User: The target, an orphan protein from Gammaproteobacteria, has its only tryptophan in the binding site, on a helix near a long strand. What does a minibinder need to fit there?

Target: MAIRGFNIEITYKMSSKAATHFARWIGGSNVMRNQRIEESLELIRADKGSDIDQKYAGIKAKPELSFLKEIPPQILRNAASMLFSDINACRSGLRKFPKPKGRKSQA

Starting binder: GHNYYMEVPPPSKSKNAVRRMTMSFDEKRKILKIVMLVEIDLDDLDLSDDELEDYSKDIALDELKNFFGGKSILKNPTIKIKEAFDV

Backbone model:
Amino acid sequence: MAIRGFNIEITYKMSSKAATHFARWIGGSNVMRNQRIEESLELIRADKGSDIDQKYAGIKAKPELSFLKEIPPQILRNAASMLFSDINACRSGLRKFPKPKGRKSQA
Amino acid sequence: GHNYYMEVPPPSKSKNAVRRMTMSFDEKRKILKIVMLVEIDLDDLDLSDDELEDYSKDIALDELKNFFGGKSILKNPTIKIKEAFDV
Repeated sequence: MAIRGFNIEITYKMSSKAATHFARWIGGSNVMRNQRIEESLELIRADKGSDIDQKYAGIKAKPELSFLKEIPPQILRNAASMLFSDINACRSGLRKFPKPKGRKSQA
Repeated sequence: GHNYYMEVPPPSKSKNAVRRMTMSFDEKRKILKIVMLVEIDLDDLDLSDDELEDYSKDIALDELKNFFGGKSILKNPTIKIKEAFDV
């Protein structure tokens, strides 16, 4: 028995200022995901679905998306990686094609 | 009202690492909760149980620091070991 596991819970009570910063980071994650969805659809339509990857540097470099440079890189990478996983599941017939995020509460 | 959930893809290799991390954010209450599975390979370690717990917390906090790119919007967290177990 050589490995010990620990389930650790970390809890933060955020100020309104900190919560606003975190919400902005989540919004950036959603923007990254949605940009990768569109790029992946372009590849699929061109019969180049096998070229789909999880790179995000090109999107981060877009001038109109410069605010992404202020967001922790791990958040952007996570968004791209999770989308890549969702697309692969769709292409394997396991799931529907991923939908854009940022949905509002429904009435 | 937004509740956000994020899962980090499993890391692939390090002997002493966070293996799983999920985050949930209760926007209404402004509470961010992060749950982590940390695994520590005991080979070549001569640590007491208390030292292992401290080491596990250090690994978890370091992963959060890396995840947020060193940007510190989080201060004075509550850190609990919910469970310790042999893998």

Expert: The starting binder, our first working design, pairs a strand with each edge of that target strand and sets Phe68, Lys71 and Ile73 against the tryptophan, target Trp25. Every structure and binding effect here is computed, not measured.

User: What does p.Tyr4Met/p.Phe67Tyr/p.Thr78Tyr do to the binder?

Expert: Tyr4 touches target Ile26, Phe67 rests on target Gln74 and Ile75, and Thr78 pairs backbones with target Thr11. Predicted affinity is about the same. All these contacts persist, suggesting some latitude in side chains.

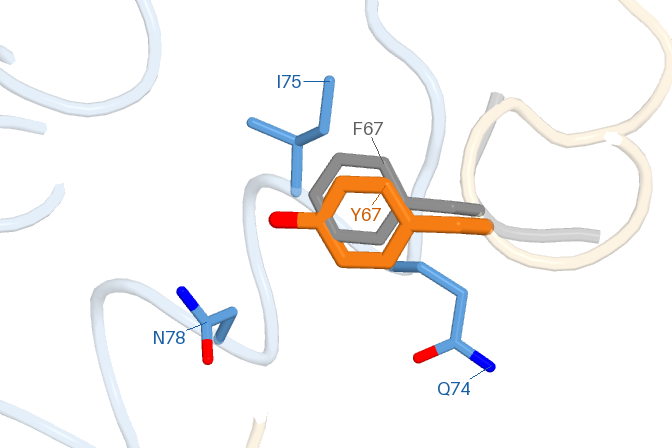
Replacement p.Phe67Tyr, old side chain gray and new orange, with target Gln74, Ile75 and Asn78 in blue. These views use one predicted model apiece and draw its polar contacts as dashes; a bond that most other predictions lack is treated as absent in the text.

User: And p.Arg29Asn/p.Lys30Val/p.Leu61Pro?

Expert: Lys30 contacts target Met14, Ser16 and Ala19, while Arg29 and Leu61 graze target Lys13 and Ile10, respectively. Predicted affinity decreases. The variant cannot be placed reliably, so its contacts are unknown. Proline may disrupt the binder's helix, or Lys30's contacts may be missed.

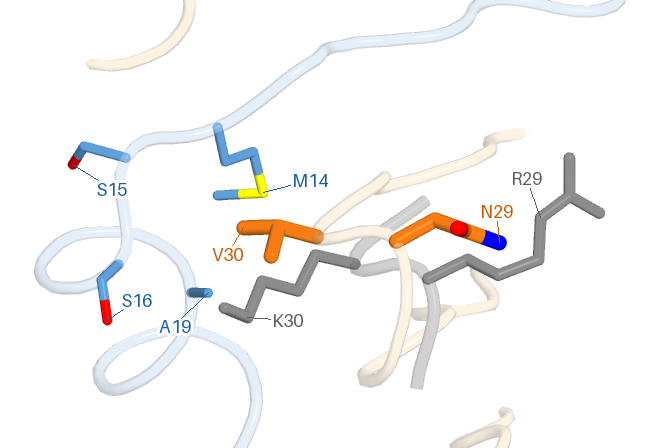
Replacements p.Arg29Asn/p.Lys30Val with target Met14, Ser15, Ser16 and Ala19.

User: What about p.Val38Trp/p.Phe85Gln/p.Asp86Trp?

Expert: In order, these strand residues touch target Ile8, cover target Gly5 and form a salt bridge with target Arg4. The predicted effect is neutral. Trp38 spans target Phe6 and Ile8, and Trp86 lies against target Arg4, perhaps offsetting the lost bridge and Gln85's disengagement.

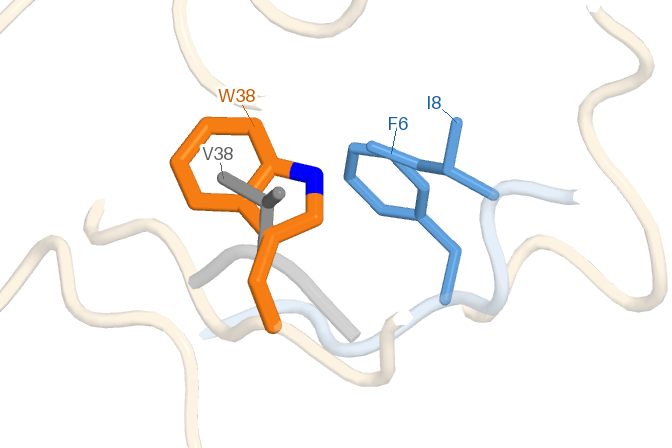
Replacement p.Val38Trp with target Phe6 and Ile8.

User: How does p.Ile40Met/p.Lys57Arg/p.Lys71Arg fare?

Expert: Ile40 sits on target Phe6, Lys57 skims target Ile8, and Lys71 reaches target Trp25, Glu70 and Pro72. Predicted affinity hardly moves. Met40 and Arg57 behave like their predecessors, while Arg71 only brushes target Trp25. New salt bridges elsewhere may compensate.

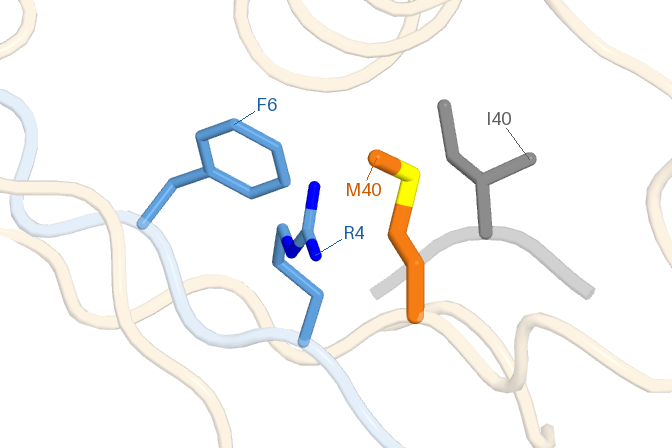
Replacement p.Ile40Met with target Arg4 and Phe6.

User: And p.Leu42Ala/p.Leu64Ser/p.Glu83Gln?

Expert: Leu42 covers target Ala2 and Arg4, helical Leu64 meets target Ile10, and Glu83 hydrogen-bonds to target Asn7. By the model, binding is about equally likely. Ala42 and Gln83 keep only backbone pairing, while Ser64 hydrogen-bonds to target Tyr12, possibly balancing the lost packing.

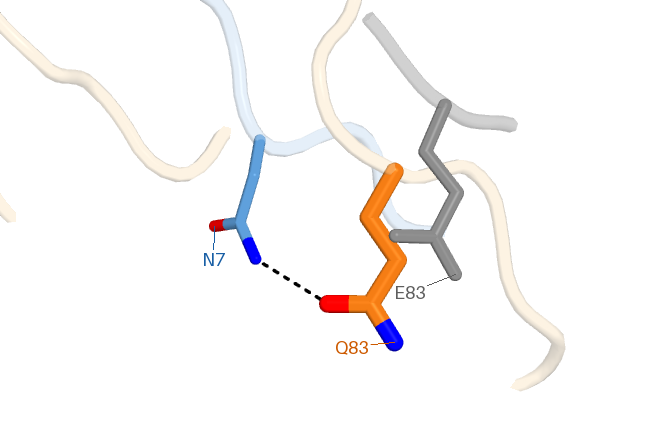
Replacement p.Glu83Gln with target Asn7.

User: What about p.Ile81Phe alone?

Expert: Ile81, on a strand, leans against target Phe6. Predicted affinity stays level. The new ring contacts target Ile8 instead, which Val38 releases, and Leu52 picks up target Phe6. Hydrophobic contact seems simply redistributed.

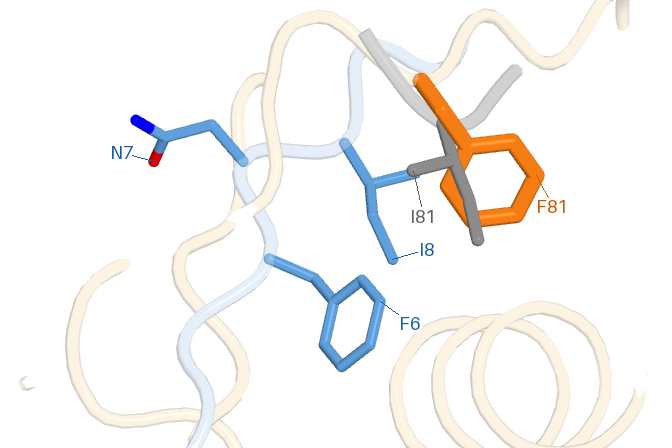
Replacement p.Ile81Phe with target Phe6, Asn7 and Ile8.

User: What happens with p.Pro9Ser/p.Ile73Leu/p.Thr78Lys?

Expert: In the loops, Pro9 touches target Asn78 and Met82, and Ile73 touches target Phe22 and Trp25. Thr78 pairs with target Thr11. The predicted effect is negligible. Ser9's backbone bonds to target Asn78, Leu73 trades target Phe22 for Ala18, and Lys78 stays paired, apparently an even exchange.

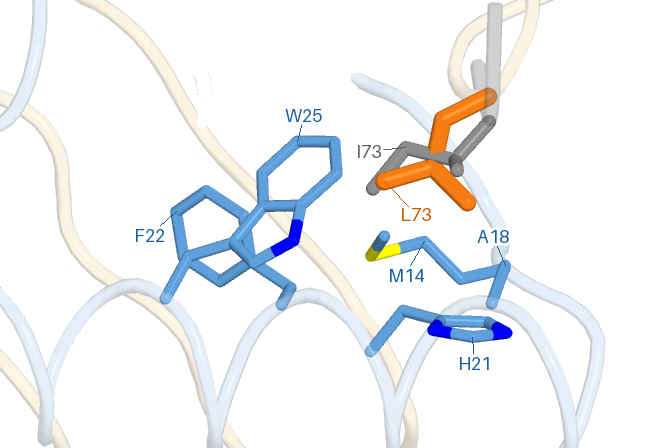
Replacement p.Ile73Leu with target Met14, Ala18, His21, Phe22 and Trp25.

User: And p.Arg29Tyr/p.Phe67Thr/p.Lys71Ile?

Expert: Arg29 grazes target Lys13, Phe67 covers target Gln74 and Ile75, and Lys71 meets target Trp25, Glu70 and Pro72. Predicted affinity is similar. Tyr29 finds no lasting partner, Thr67 just reaches target Gln74, and Ile71 retains target Trp25. The contacts don't explain why these losses are tolerated.

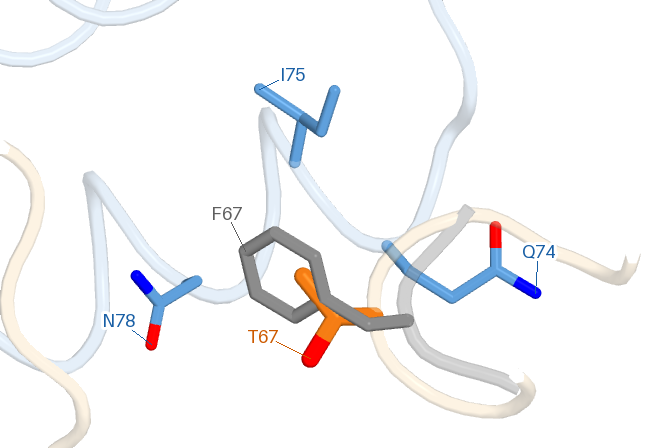
Replacement p.Phe67Thr with target Gln74, Ile75 and Asn78.

User: How about p.Tyr4Glu/p.Lys33Asn/p.Val35Tyr?

Expert: Tyr4 touches target Ile26, Lys33 forms a salt bridge with target Glu9, and Val35 brushes target Ile8. Predicted affinity holds steady. Glu4 disengages, but Asn33 hydrogen-bonds to target Thr11 and Tyr35 covers target Glu9, which may make up the difference.

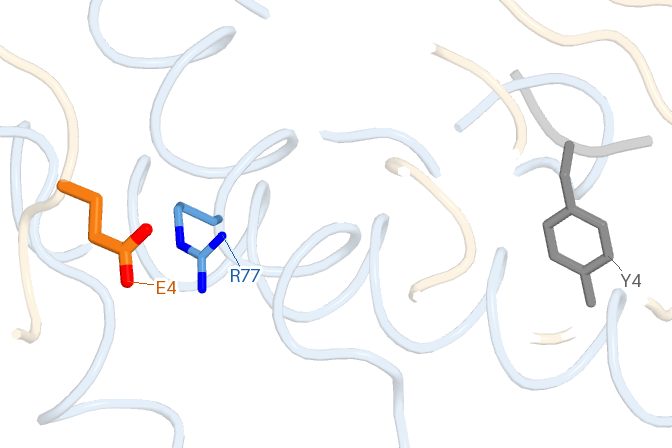
Replacement p.Tyr4Glu with target Arg77, the old binder overlaid on the new pose.

User: And p.Lys33Arg/p.Glu39Gln/p.Leu42Pro?

Expert: Lys33 bridges to target Glu9, Glu39 touches target Ile3, and Leu42 pairs with target Ala2. The variant is about as likely to bind, by the model. Arg33 keeps the bridge and Gln39 loosens. Pro42, lacking an amide hydrogen, loses the pairing but rests on target Met1 and Ala2, perhaps enough at a chain end.

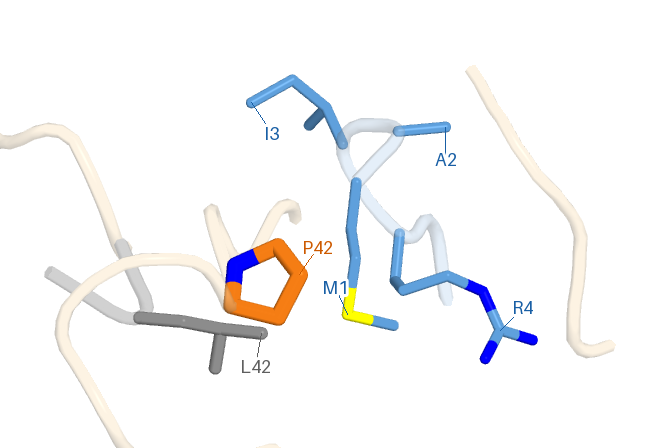
Replacement p.Leu42Pro with target Met1, Ala2, Ile3 and Arg4.

User: What does p.Pro9Ala/p.Leu32Ile/p.Lys71Phe do?

Expert: Pro9 meets target Asn78 and Met82, Leu32 nestles among target Tyr12, Met14 and Phe22, and Lys71 lies along target Trp25. Predicted affinity barely changes. Ala9's backbone bonds to target Asn78, Ile32 fills the same space, and Phe71 contacts target His21 and Trp25, probably preserving similar hydrophobic cover.

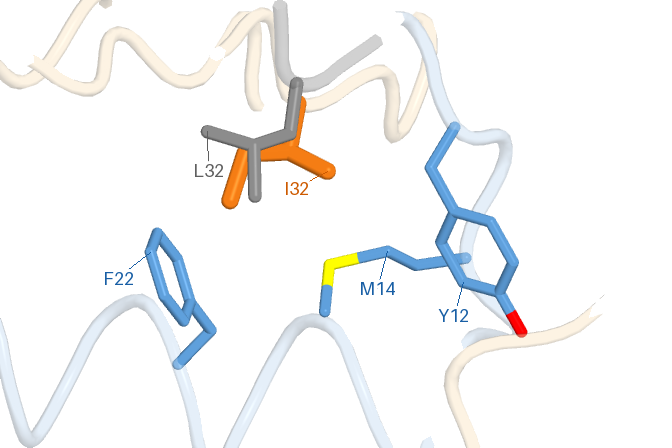
Replacement p.Leu32Ile with target Tyr12, Met14 and Phe22.

User: And p.Met36Val?

Expert: Met36 pairs backbones with target Ile8. Predicted affinity increases, and this variant succeeds the starting binder as the working design. Val36 keeps the pairing, while contacts elsewhere shift both ways, with Phe25 gaining target Ala23. They offer no clear explanation, but valine's branched side chain favors strands and may steady this one.

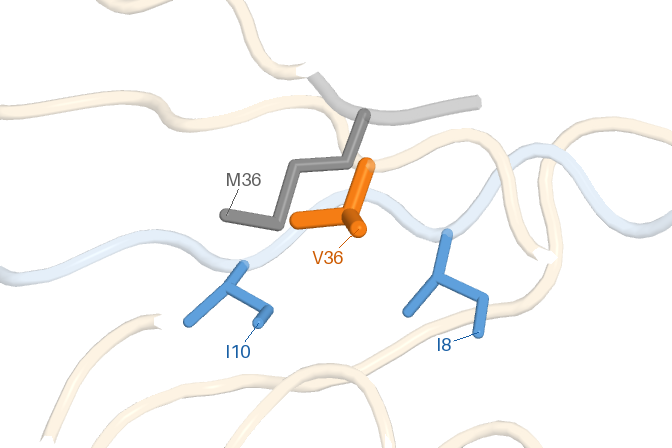
Replacement p.Met36Val with target Ile8 and Ile10.

User: What about p.Met6Phe/p.Phe25Leu/p.Leu37Ile?

Expert: Phe25 sits among target Met14, Ala19, Phe22 and Ala23. Met6 skims target Ile26 and Asn78, and Leu37 skims target Phe6 and Asn7. The predicted effect is negative. Leu25 retains only target Ala23, binder Phe6 remains peripheral, and Ile37 meets target Asn7. Packing around target Tyr12 also thins. Leucine may underfill the ring's space, though no variant isolates that replacement.

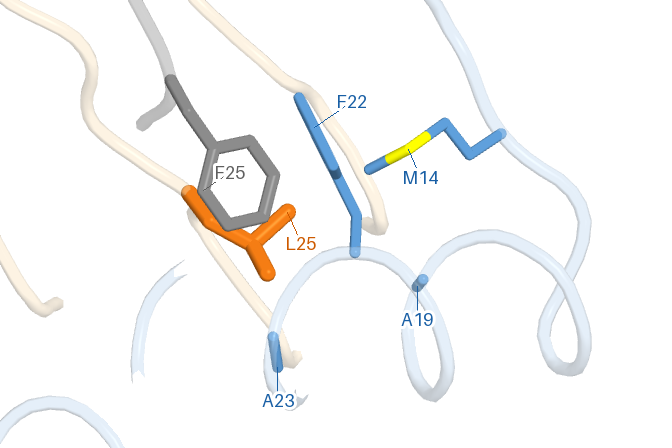
Replacement p.Phe25Leu with target Met14, Ala19, Phe22 and Ala23.

User: And p.Val35Phe/p.Leu64Asn/p.Ile79Met?

Expert: Val35 grazes the target strand. Leu64 and Ile79 touch target Ile10, with Leu64 also on target Tyr12. Predicted affinity is essentially unchanged. Phe35 covers target Glu9, while Asn64 and Met79 keep the old contacts. Asn64's hydrogen bond to target Tyr12 may accommodate its polarity, as with serine earlier.

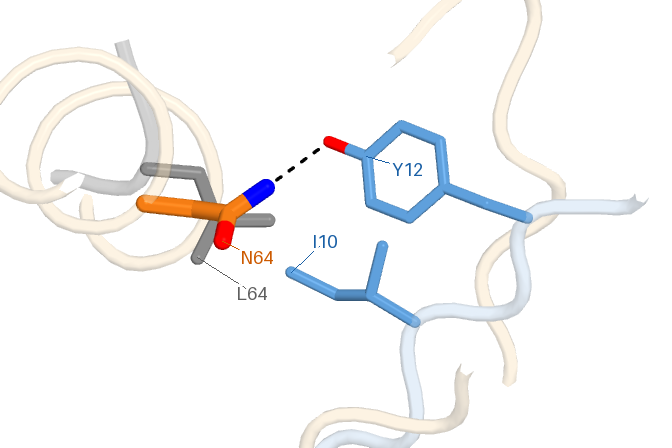
Replacement p.Leu64Asn with target Ile10 and Tyr12.

User: How does p.Pro9Gln/p.Pro11Ile/p.Lys82Glu fare?

Expert: Pro9 now only brushes target Asn78, Pro11 has no stable partner, and Lys82 pairs with target Asn7 and bridges to target Glu9. Predicted affinity is higher, so all three enter the working design. Gln9 hydrogen-bonds to target Arg77, Asn78 and Ser81 and touches target Met82, while Ile11 meets target Arg77. Glu82 faces the like charge of target Glu9, but Lys33 regains its bridge there. The loop's new helix contacts plausibly outweigh that repulsion.

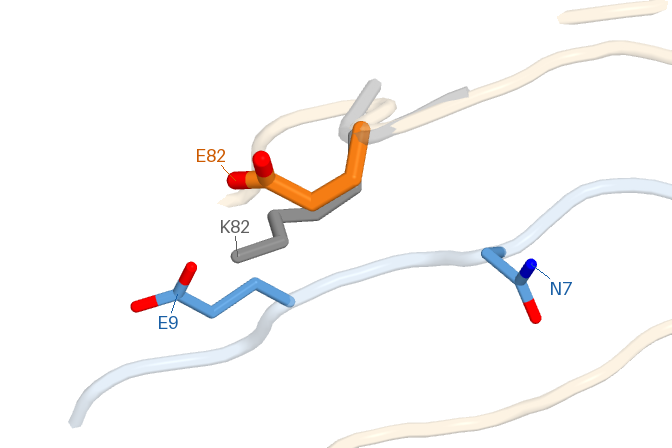
Replacement p.Lys82Glu with target Asn7 and Glu9.

User: And p.Leu74Val/p.Lys80Ser/p.Ala84Ile?

Expert: Leu74 touches target Tyr12 and Met14, Lys80 pairs with target Glu9, and Ala84 meets target Phe6. The predicted effect is neutral. Val74 releases target Met14, Ser80 stays paired, and Ile84 adds target Arg4, so gains and losses may cancel.

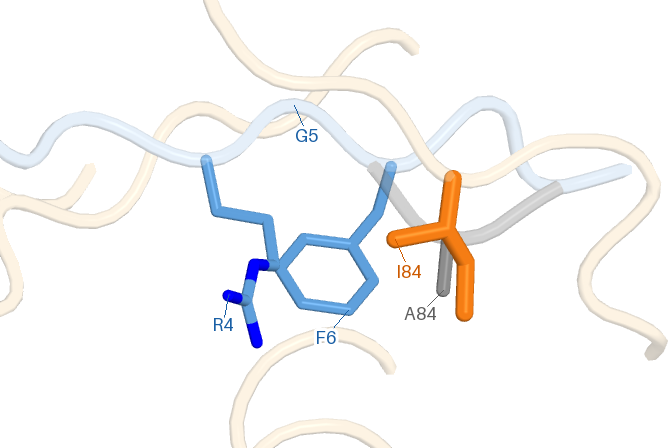
Replacement p.Ala84Ile with target Arg4, Gly5 and Phe6.

User: What about p.Leu37Ile/p.Leu61Ile/p.Glu82Asp?

Expert: Both leucines lightly touch the target strand, and Glu82 pairs with target Asn7 near target Glu9. Predicted affinity remains comparable. Ile37 and Asp82 lean on target Asn7, Ile61 stays marginal, and the like charges persist. These replacements probably alter the chemistry too little to matter.

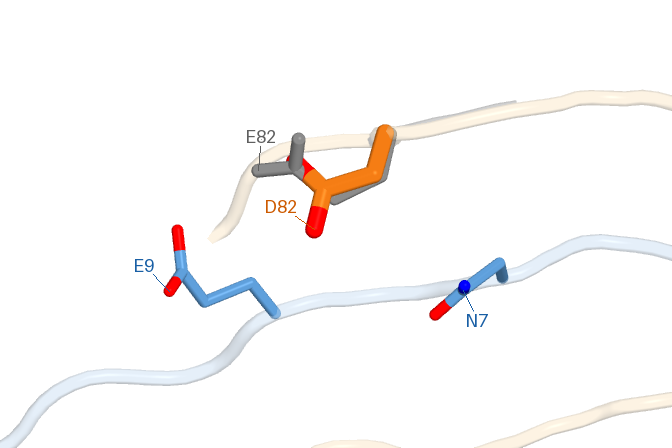
Replacement p.Glu82Asp with target Asn7 and Glu9.

User: And p.Ser24Leu/p.Lys30Arg/p.Lys80Ile?

Expert: Ser24 has no regular target partner, Lys30 contacts target Met14, Ser16 and Ala19, and Lys80 pairs with target Glu9. This variant is more likely to bind, by the model, and becomes the working design. Arg30 trades a hydrogen bond with target Ser16 for one with the backbone of target Met14, despite nearing positively charged target Lys13, to which Arg29's backbone now bonds. Leu24 and Ile80 add no contacts. The new bonds or isoleucine's preference for strands could contribute.

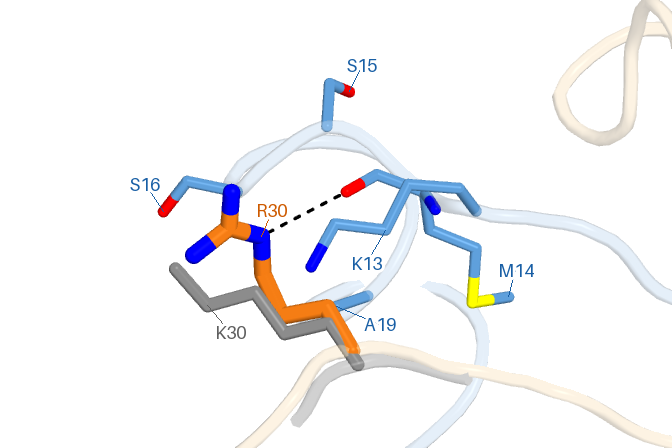
Replacement p.Lys30Arg with target Lys13, Met14, Ser15, Ser16 and Ala19.

User: What does p.Phe67Ala do?

Expert: Phe67 extends from the binder's helix onto target Gln74, Ile75 and Asn78. Predicted affinity is far lower. Ala67 scarcely reaches target Pro72, Gln74 and Ile75, suggesting a gap that either ring, phenylalanine or tyrosine, fills. Yet threonine also lost packing and was tolerated, so its accompanying replacements may have compensated, or the ring may matter more in this design.

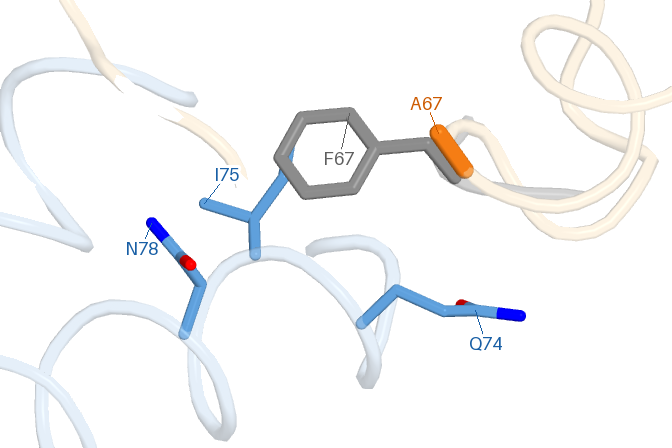
Replacement p.Phe67Ala with target Gln74, Ile75 and Asn78.

User: Which design comes out best?

Expert: The working design carrying p.Pro9Gln/p.Pro11Ile/p.Ser24Leu/p.Lys30Arg/p.Met36Val/p.Lys80Ile/p.Lys82Glu. Its predicted affinity is far higher than the starting binder's, and its interface is modelled with confidence.

Final binder: GHNYYMEVQPISKSKNAVRRMTMLFDEKRRILKIVVLVEIDLDDLDLSDDELEDYSKDIALDELKNFFGGKSILKNPTIIIEEAFDV

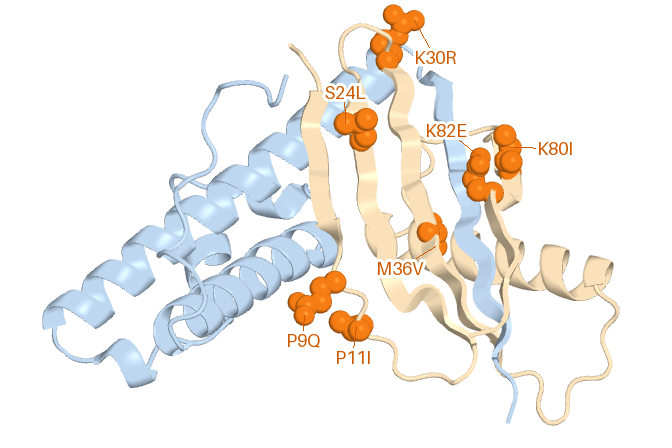
The final complex, target pale blue and binder pale orange, with side chains that differ from the start as orange spheres.

User: So what does this target want from a binder?

Expert: The predictions favor backbone pairing along both edges of the target strand, through binder positions 30 to 42 and 78 to 87, with valine over methionine at 36. Many side chains there can vary while the pairing holds.

Around that framework, they favor an aromatic ring at 67 against target Gln74, Ile75 and Asn78, and probably another at 25 beside target Met14 and Phe22. Hydrophobic residues at 32, 68 and 73 cover the patch formed by target Tyr12, Phe22 and Trp25. Hydrogen-bonding Gln9 and Arg30 also belong to favored variants, though neither is tested alone.

They argue against alanine at 67 and, less certainly because other replacements came along, against leucine at 25, valine at 30 or proline within the helix.